The target is a halobacterial output domain-containing protein from Halobacteria, possibly a single domain of it: MAPSTPRDSDTSPDLLVDIVETLETHGLPSDSYQLHDAVDVEALERLLVSSAGDVEVRFTVEGIQLVVTQDGVDVLLDEPAGSPDH

The starting binder is a nanobody: QLQLVESGGGLVQPGGSLRLSCEASGFAVSSRNMGWYRQAPGKQRELVAFIFVGGVEAYADSVKGRFTISRDNAKNTVYLQMNSLRPEDTAIYYCATSDYPDYGPGEDADYWGKGTPVTVSS

Here is the predicted structure of the unmutated complex.
């Protein structure tokens, strides 16, 4: 299906909001961390938009591991994922 | 004079491993987002793996779980560890970087290496 005409922008690629909401759902309030310390969100957004193929990004905020794709933001459950260093 | 020099490509059997290296000169690899791309014959160049200045890693779905990008700042080098290689991984692999203040790389990074060929075949 061809994309619709660009008279109206949806914030569906508003990655920052999606990350913050996902962390809040998992018990990490937005005032307890600085997201820019973990990832350059603007650069990440550009990568996801510019990539022709499906791409997956993983990073950690305060012990919560996030998985970001063009489809959205999810959390990898910590333990017992087999990390021997923890 | 920014330069990127890839090495480590070669012929490997399916299921094998290779480690590619991208040695940078003219800038510190810690100061720029860096990517590995590949182009198979007759196909468009595609992203394989990307590492951000802060160390966050991104992977194409086709390679996640098998490939790992990493950075060694002391050697000014970015690596691509390729495990569980498949014939469809056969391509020329390129290291690339871009000036972040622009749009994202779009279809092109700003600077590219010459490439290192990888062939996965019996």
């Amino acid at each position: 299906m061809a994309p619709s005409t660009p008279r109206d922008s949806d914030t569906s690629p508003d990655l920052l909001v999606d990350i913050v909401e996902t962390l809040e759902t998992h018990g990490l309030p937005s005032d307890s961390y600085q997201l820019h310390d973990a990832v350059d969100v603007e650069a990440l957004e550009r990568l996801l938009v510019s990539s022709a193929g499906d791409v997956e990004v993983r990073f950690t905020v305060e012990g919560i591991q996030l998985v970001v794709t063009q489809d959205g933001v999810d959390v990898l459950l910590d333990e017992p994922a087999g990390s021997p260093d923890h | 004079q920014l330069q990127l020099v890839e090495s480590g490509g070669g012929l490997v059997q399916p299921g094998g491993s290779l480690r590619l290296s991208c040695e940078a000169s003219g800038f510190a690899v810690s100061s720029r987002n860096m990517g590995w791309y590949r182009q198979a014959p007759g196909k468009q160049r595609e992203l394989v793996a990307f590492i951000f200045v802060g160390g966050v890693e991104a992977y194409a779905d086709s390679v996640k779980g098998r490939f790992t990008i990493s950075r060694d700042n002391a050697k000014n080098t970015v690596y691509l560890q390729m495990n569980s290689l498949r014939p469809e991984d056969t391509a020329i692999y390129y290291c690339a970087t871009s000036d972040y203040p622009d749009y994202g790389p779009g279809e092109d990074a700003d600077y590219w290496g010459k490439g290192t060929p990888v062939t996965v075949s019996s």

Numbering runs sequentially along each chain, without an antibody scheme. All structures and outcomes here are predictions, with no measurements behind them.

The site combines target strands at Val55 to Phe59 with a helical patch bearing Ala43, Leu44 and Leu47. Binder Glu57 and Tyr59 in CDR2 and framework Asp61 form backbone hydrogen bonds with target Arg58, Glu56 and Asp54, respectively. Binder Lys64 makes a salt bridge with target Glu56, while binder Leu47, Phe50 and Phe52 rest against the helical patch.

## Mutant 1

Had the binder carried Glu57 to Asn, Tyr59 to Trp and Tyr103 to Trp, would it hold the target more firmly?

Prediction: No, far less firmly. Binder positions 57 and 59 originally pair with the target strand, while CDR3's Tyr103 grazes target Arg46. The mutant has no reliable pose, so the cause is unresolved. The start remains the baseline.

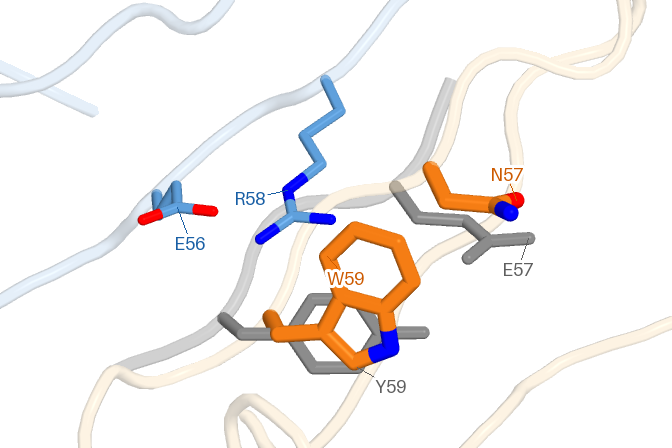
Binder Tyr59 to Trp and Glu57 to Asn, with old side chains gray, new ones orange, and target Glu56 and Arg58 blue. In every panel, a dashed line is a polar contact in that particular model; the text follows the consensus of the predictions, so the two can differ.

## Mutant 2

With Tyr100 to Gly, does the binder become less sticky toward the target?

Prediction: No, it is expected to be stickier, and becomes the baseline. Neither residue at this CDR3 position touches the target steadily, so contacts do not explain the gain.

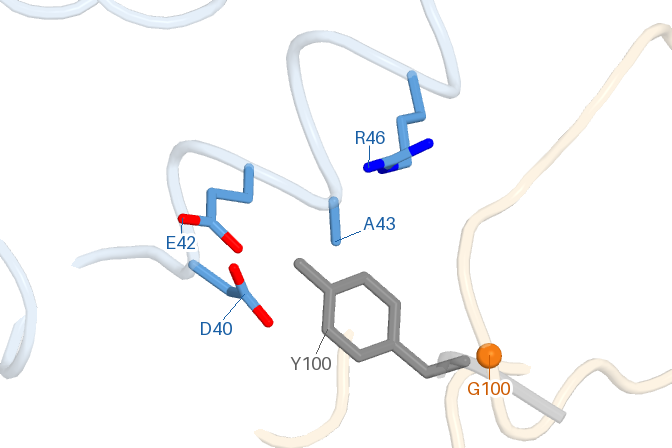
Binder Tyr100 to Gly, with target Asp40, Glu42, Ala43 and Arg46.

## Mutant 3

If we swap Ala58 to Ile, does the binder hold on any differently?

Prediction: Yes, its modelled hold weakens. In CDR2, Ala58 touches target Val57; Ile also reaches target Leu47 and Val55. The pose shifts, and binder Glu57 regains its backbone bond, but binder Leu47 and Phe50 lose their packing. In this setting, the extra bulk may cost more than it adds. The baseline stands.

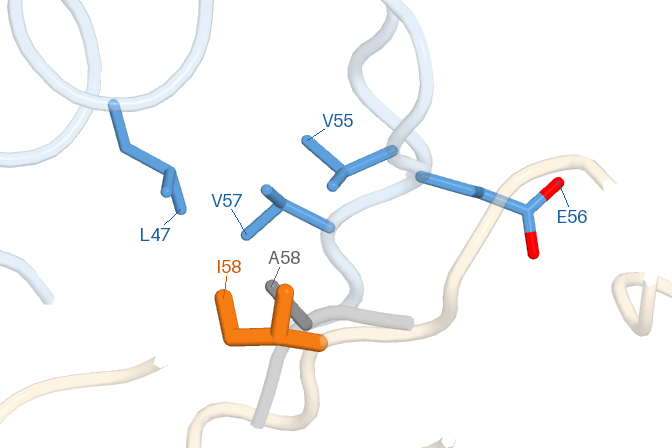
Binder Ala58 to Ile, with target Leu47, Val55, Glu56 and Val57.

## Mutant 4

How does predicted affinity change with binder Phe52 to Thr?

Prediction: It rises, and Thr52 joins the baseline. The CDR2 ring lies against target Ala43, Leu44 and Leu47, whereas Thr makes no lasting contact. In the shifted pose, binder Leu47 and Ala58 lose packing, but binder Glu57 regains its backbone bond, and Tyr103 meets target Val39 and hydrogen-bonds to the backbone of target Asp40. Removing the ring may make room for CDR3.

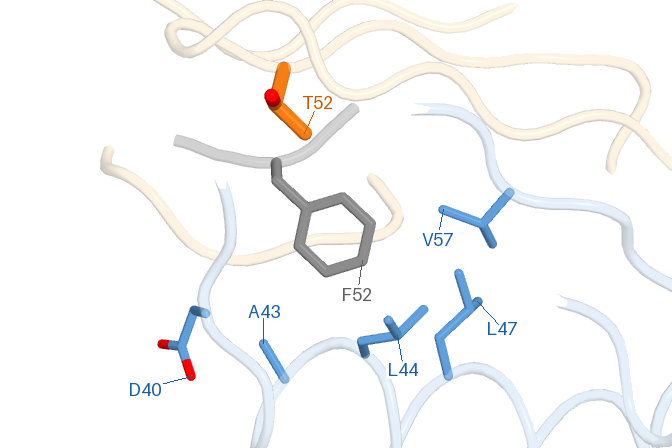
Binder Phe52 to Thr, with target Asp40, Ala43, Leu44 and Leu47.

## Mutant 5

Would binder Val56 to Trp, Ala58 to Lys and Tyr103 to Trp be a gain or a loss?

Prediction: A large loss in computed binding, so the baseline stays. Binder Val56 ordinarily nestles against target Val39 and Phe59, Ala58 skims target Leu47 and Val57, and Tyr103 covers the helical patch. Bulk and charge may suit these largely nonpolar surfaces poorly, but no dependable pose emerges.

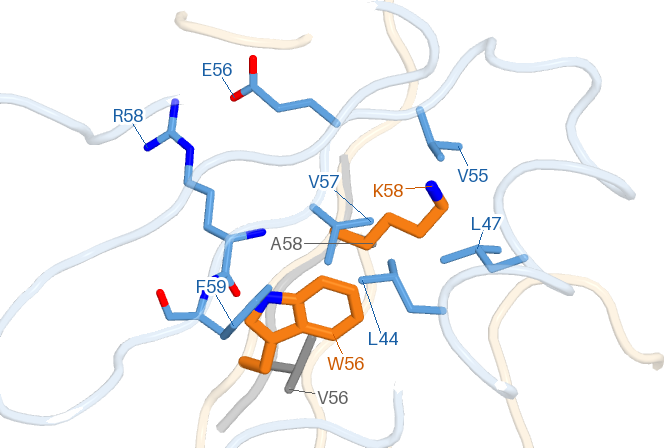
Binder Val56 to Trp and Ala58 to Lys, overlaid on the baseline pose, with target Leu44, Leu47 and Val55 to Phe59.

## Mutant 6

How does binder Tyr103 to Trp alone compare with the baseline?

Prediction: It probably underperforms by a wide margin, and is dropped. Tyr lies across target Val39, Asp40, Ala43 and Leu44 and bonds to the Asp40 backbone. Trp keeps none of this, and the binder's Lys64 salt bridge breaks. New contacts from binder Val56 and Pro105 to target Leu47 apparently cannot compensate.

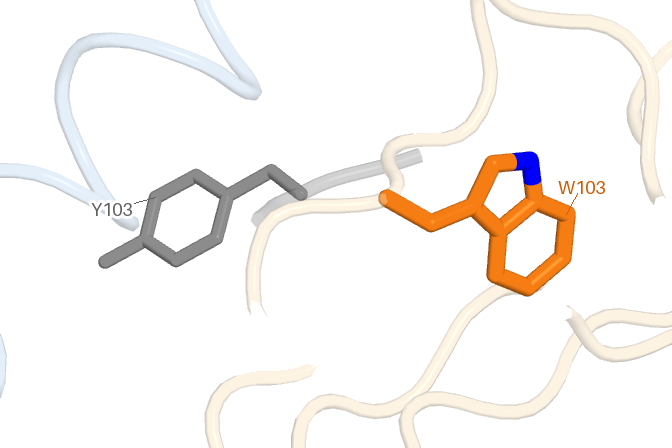
Binder Tyr103 to Trp, with the old binder overlaid on the new pose.

## Mutant 7

Had the binder carried Gly55 to Leu, Glu57 to Arg and Ala58 to Pro, would it hold more firmly?

Prediction: No, far less firmly, and the baseline stands. This CDR2 stretch normally runs along the target strand, bonding to target Arg58. Proline could distort that pairing, and arginine could repel Arg58, but without a trustworthy pose both remain guesses.

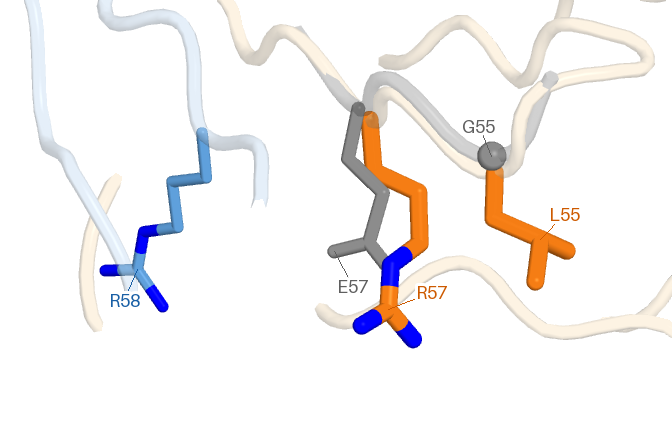
Binder Gly55 to Leu and Glu57 to Arg, overlaid on the baseline pose, with target Arg58.

## Mutant 8

With Val56 to Ile, Glu57 to Asp and Tyr59 to Phe, does the binder become less sticky?

Prediction: Yes, it is modelled as less sticky, so none is kept. Both backbone bonds survive, and binder Phe59 adds contact with target Arg58. Binder Ile56 leaves target Phe59 for the helical patch, while Tyr103 loses its hold on target Val39 and Asp40 and the Lys64 salt bridge disappears. Ile56 may compete with Tyr103, though no swap is isolated.

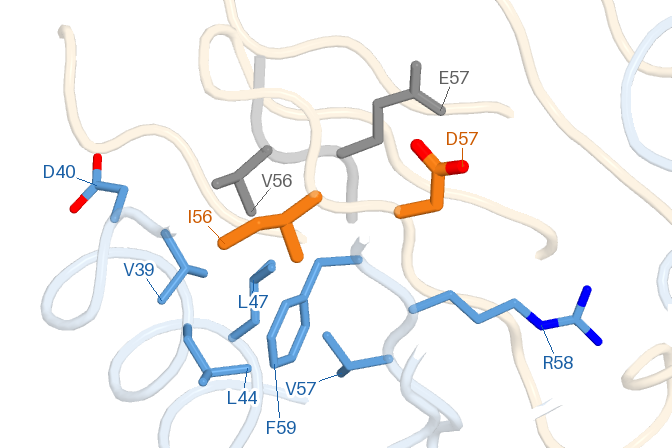
Binder Val56 to Ile and Glu57 to Asp, with target Val39, Asp40, Leu44, Leu47, Arg58 and Phe59.

## Mutant 9

If we swap Tyr103 to Met, does the binder hold on any differently?

Prediction: Yes, its expected hold is far weaker, so Tyr stays. Met loses Tyr's packing and its bond to target Asp40. Binder Ala58 and Pro105 settle against target Leu47, but the Lys64 salt bridge goes. Hydrophobicity alone seems insufficient here.

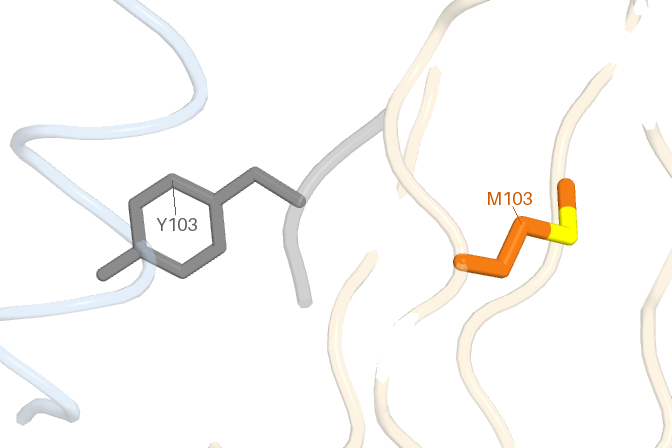
Binder Tyr103 to Met, with the old binder overlaid on the new pose.

## Mutant 10

What happens to predicted affinity with binder Ser31 to Asp?

Prediction: It holds about steady, and the baseline keeps Ser. Neither residue at this CDR1 position engages the target, which probably explains the indifference to charge.

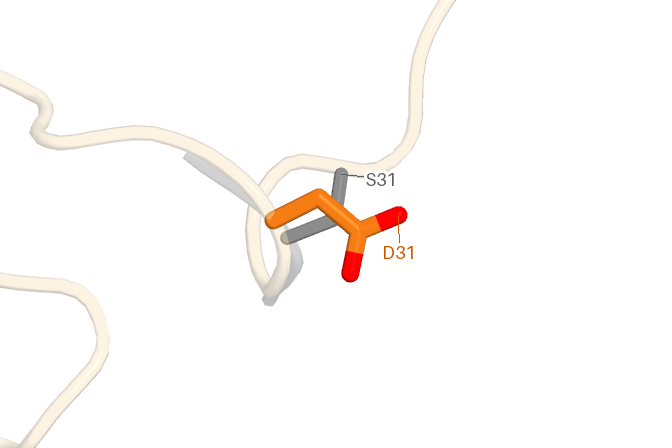
Binder Ser31 to Asp, with no target residue near enough to draw.

## Mutant 11

Would binder Tyr103 to Ala be a gain or a loss?

Prediction: A large loss in modelled binding, and Tyr stays. Ala makes no lasting contact, and the other contacts change as with Met. Since small, flexible and larger aromatic replacements all fare badly, this baseline seems to need tyrosine's particular shape and hydrogen bond.

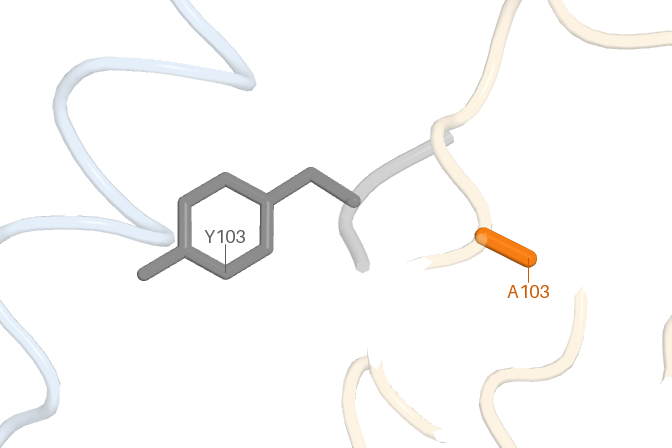
Binder Tyr103 to Ala, with the old binder overlaid on the new pose.

## Mutant 12

How does a binder with Gly54 to Asn, Ala58 to Ile and Gly104 to Tyr compare with the baseline?

Prediction: It probably outperforms it, and all three swaps carry forward. Neither glycine has a steady contact. Now Asn54 in CDR2 bonds to the backbone of target Asp37, and Tyr104 in CDR3 covers target Asp40, Ala43 and Leu44. Binder Ile58 spans target Leu47, Val55 and Val57, and binder Asp61 reaches target Val55.

Binder Phe50 loses its packing and Tyr103 releases target Val39 and Asp40, so Tyr104 may be taking over that patch. Ile58 alone hurts in mutant 3; its value may depend on its neighbours, or the other swaps may outweigh it.

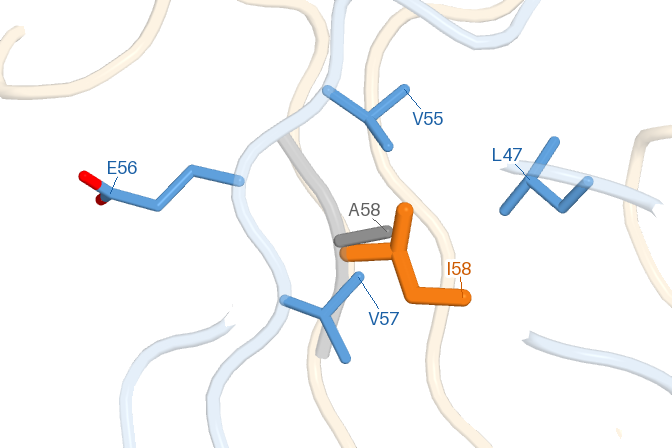
Binder Ala58 to Ile, with target Leu47, Val55, Glu56 and Val57.

## Mutant 13

Had the binder carried Gly55 to Ser, Ile58 to His and Tyr104 to Phe, would it hold more firmly?

Prediction: No, far less firmly, and the baseline stays. Polar His may suit Ile58's hydrophobic seat poorly, while Phe lacks Tyr's hydroxyl and Ser restricts the backbone more than Gly. No credible pose is available to distinguish these explanations.

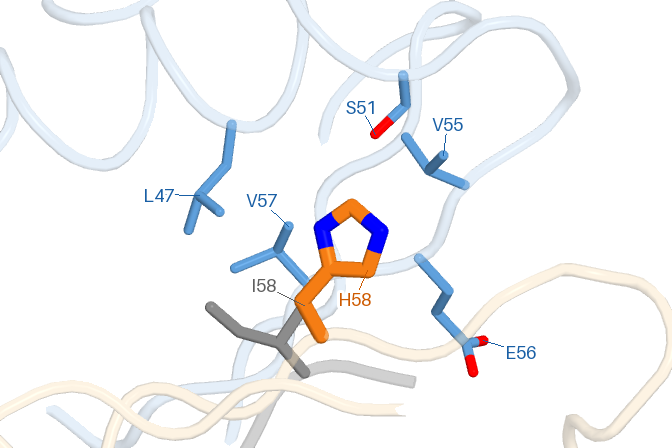
Binder Ile58 to His, with target Leu47, Ser51, Val55 and Val57.

## Mutant 14

With Pro101 to Lys, does the binder become less sticky?

Prediction: No, it is computed to be about equally sticky, and Pro stays. This CDR3 position has no persistent target contact before or after, so the charge probably finds no partner.

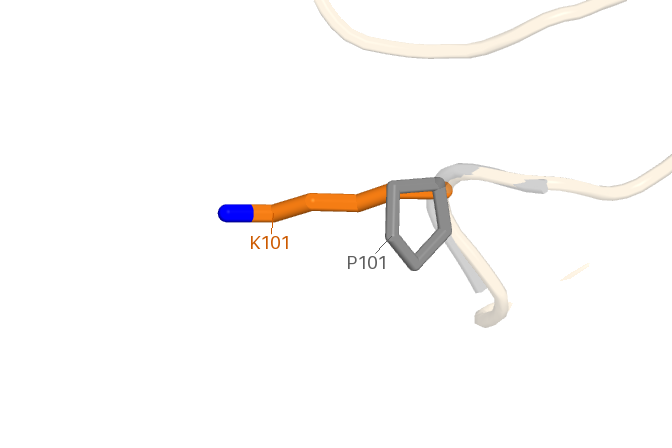
Binder Pro101 to Lys, with no target residue near enough to draw.

## Mutant 15

If we swap Ala28 to Thr, Ile58 to Val and Tyr104 to Val, does the binder hold on any differently?

Prediction: Not really; its modelled hold is much the same, and the baseline stands. Position 28 in CDR1 stays out of contact, and binder Val58 keeps Ile's partners. Val104 trades Tyr's contacts for target Leu47, and the Lys64 salt bridge is lost. Perhaps in compensation, binder Tyr103 returns to target Val39 and Asp40, and binder Asp102 forms a salt bridge with target Arg46.

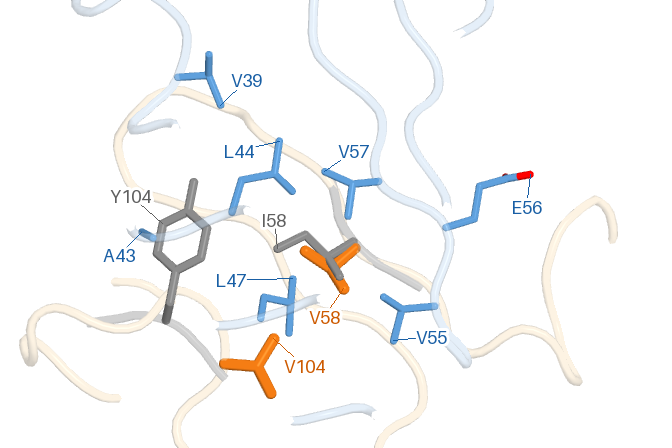
Binder Ile58 to Val and Tyr104 to Val, with target Ala43, Leu44, Leu47, Val55 and Val57.

## Mutant 16

How does predicted affinity respond to binder Asp102 to Arg, Tyr104 to Lys and Pro105 to Trp?

Prediction: It falls sharply, and none is kept. Position 102 remains unengaged, Lys104 abandons the helical patch, and Trp105 adds target Val55 to Pro's contact with target Leu47. The pose moves, costing the binder its Lys64 salt bridge and Asp61's contact with target Val55. Uncovering the patch plausibly contributes.

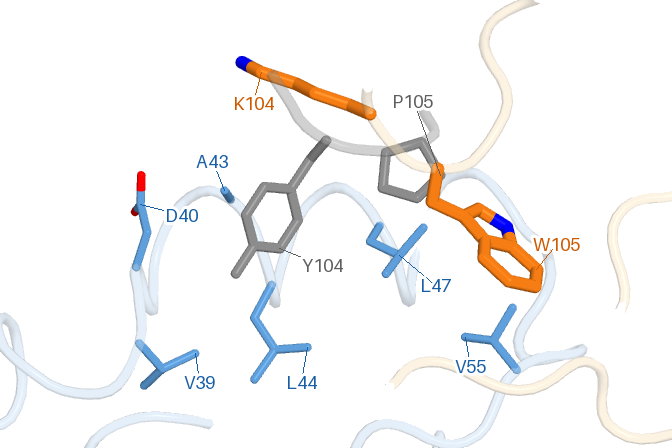
Binder Tyr104 to Lys and Pro105 to Trp, with target Asp40, Ala43, Leu44, Leu47 and Val55.

## Mutant 17

Would binder Ile58 to Trp, Tyr104 to His and Gly106 to Ile be a gain or a loss?

Prediction: A large loss in expected binding, leaving the baseline unchanged. Ile58 and Tyr104 both supply packing, and CDR3's Gly106 brushes target Leu47. Bulk at 58 and 106 may crowd that leucine, but no reliable pose confirms this.

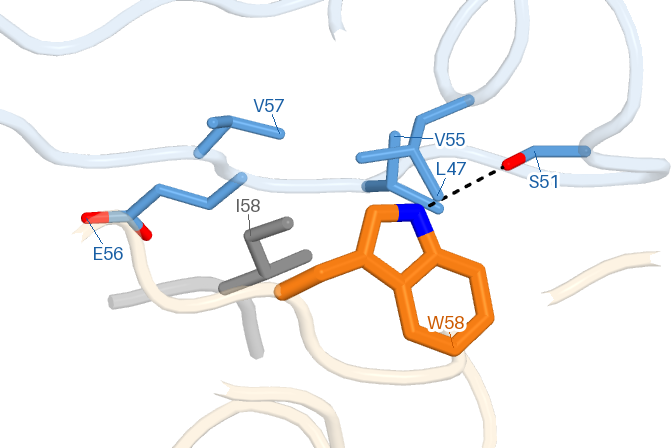
Binder Ile58 to Trp, with target Leu47, Ser51, Val55 and Val57.

## The overall best

Mutant 12 ranks highest, with a confidently modelled interface and far better predicted binding than the start. It carries Phe52 to Thr, Gly54 to Asn, Ala58 to Ile, Tyr100 to Gly and Gly104 to Tyr.

Its sequence is: QLQLVESGGGLVQPGGSLRLSCEASGFAVSSRNMGWYRQAPGKQRELVAFITVNGVEIYADSVKGRFTISRDNAKNTVYLQMNSLRPEDTAIYYCATSDGPDYYPGEDADYWGKGTPVTVSS

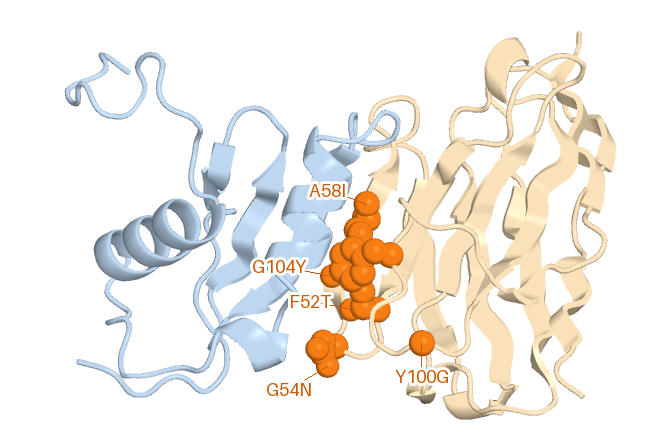
The whole complex, with the target pale blue, the binder pale orange, and side chains that differ from the start as orange spheres.

## What this target wants

The predictions favor a binder that pairs its backbone with the target at binder positions 57, 59 and 61, supported by modest branched side chains: Val56 against target Val39 and Phe59, and, in the final setting, Ile or perhaps Val at 58 against target Leu47, Val55 and Val57.

They also favor a CDR3 tyrosine, at 103 or 104, over target Asp40, Ala43 and Leu44, along with Thr over Phe at binder position 52 and Gly over Tyr at 100. In the best design, binder Asn54 bonds to the backbone of target Asp37, binder Pro105 touches target Leu47, and binder Lys64 and Glu107 form salt bridges with target Glu56 and Arg46.

The predictions argue against removing the contacting tyrosine without another to take its place. Charged, polar, very bulky or proline residues at binder position 58 also look best avoided, although each appears only alongside other swaps.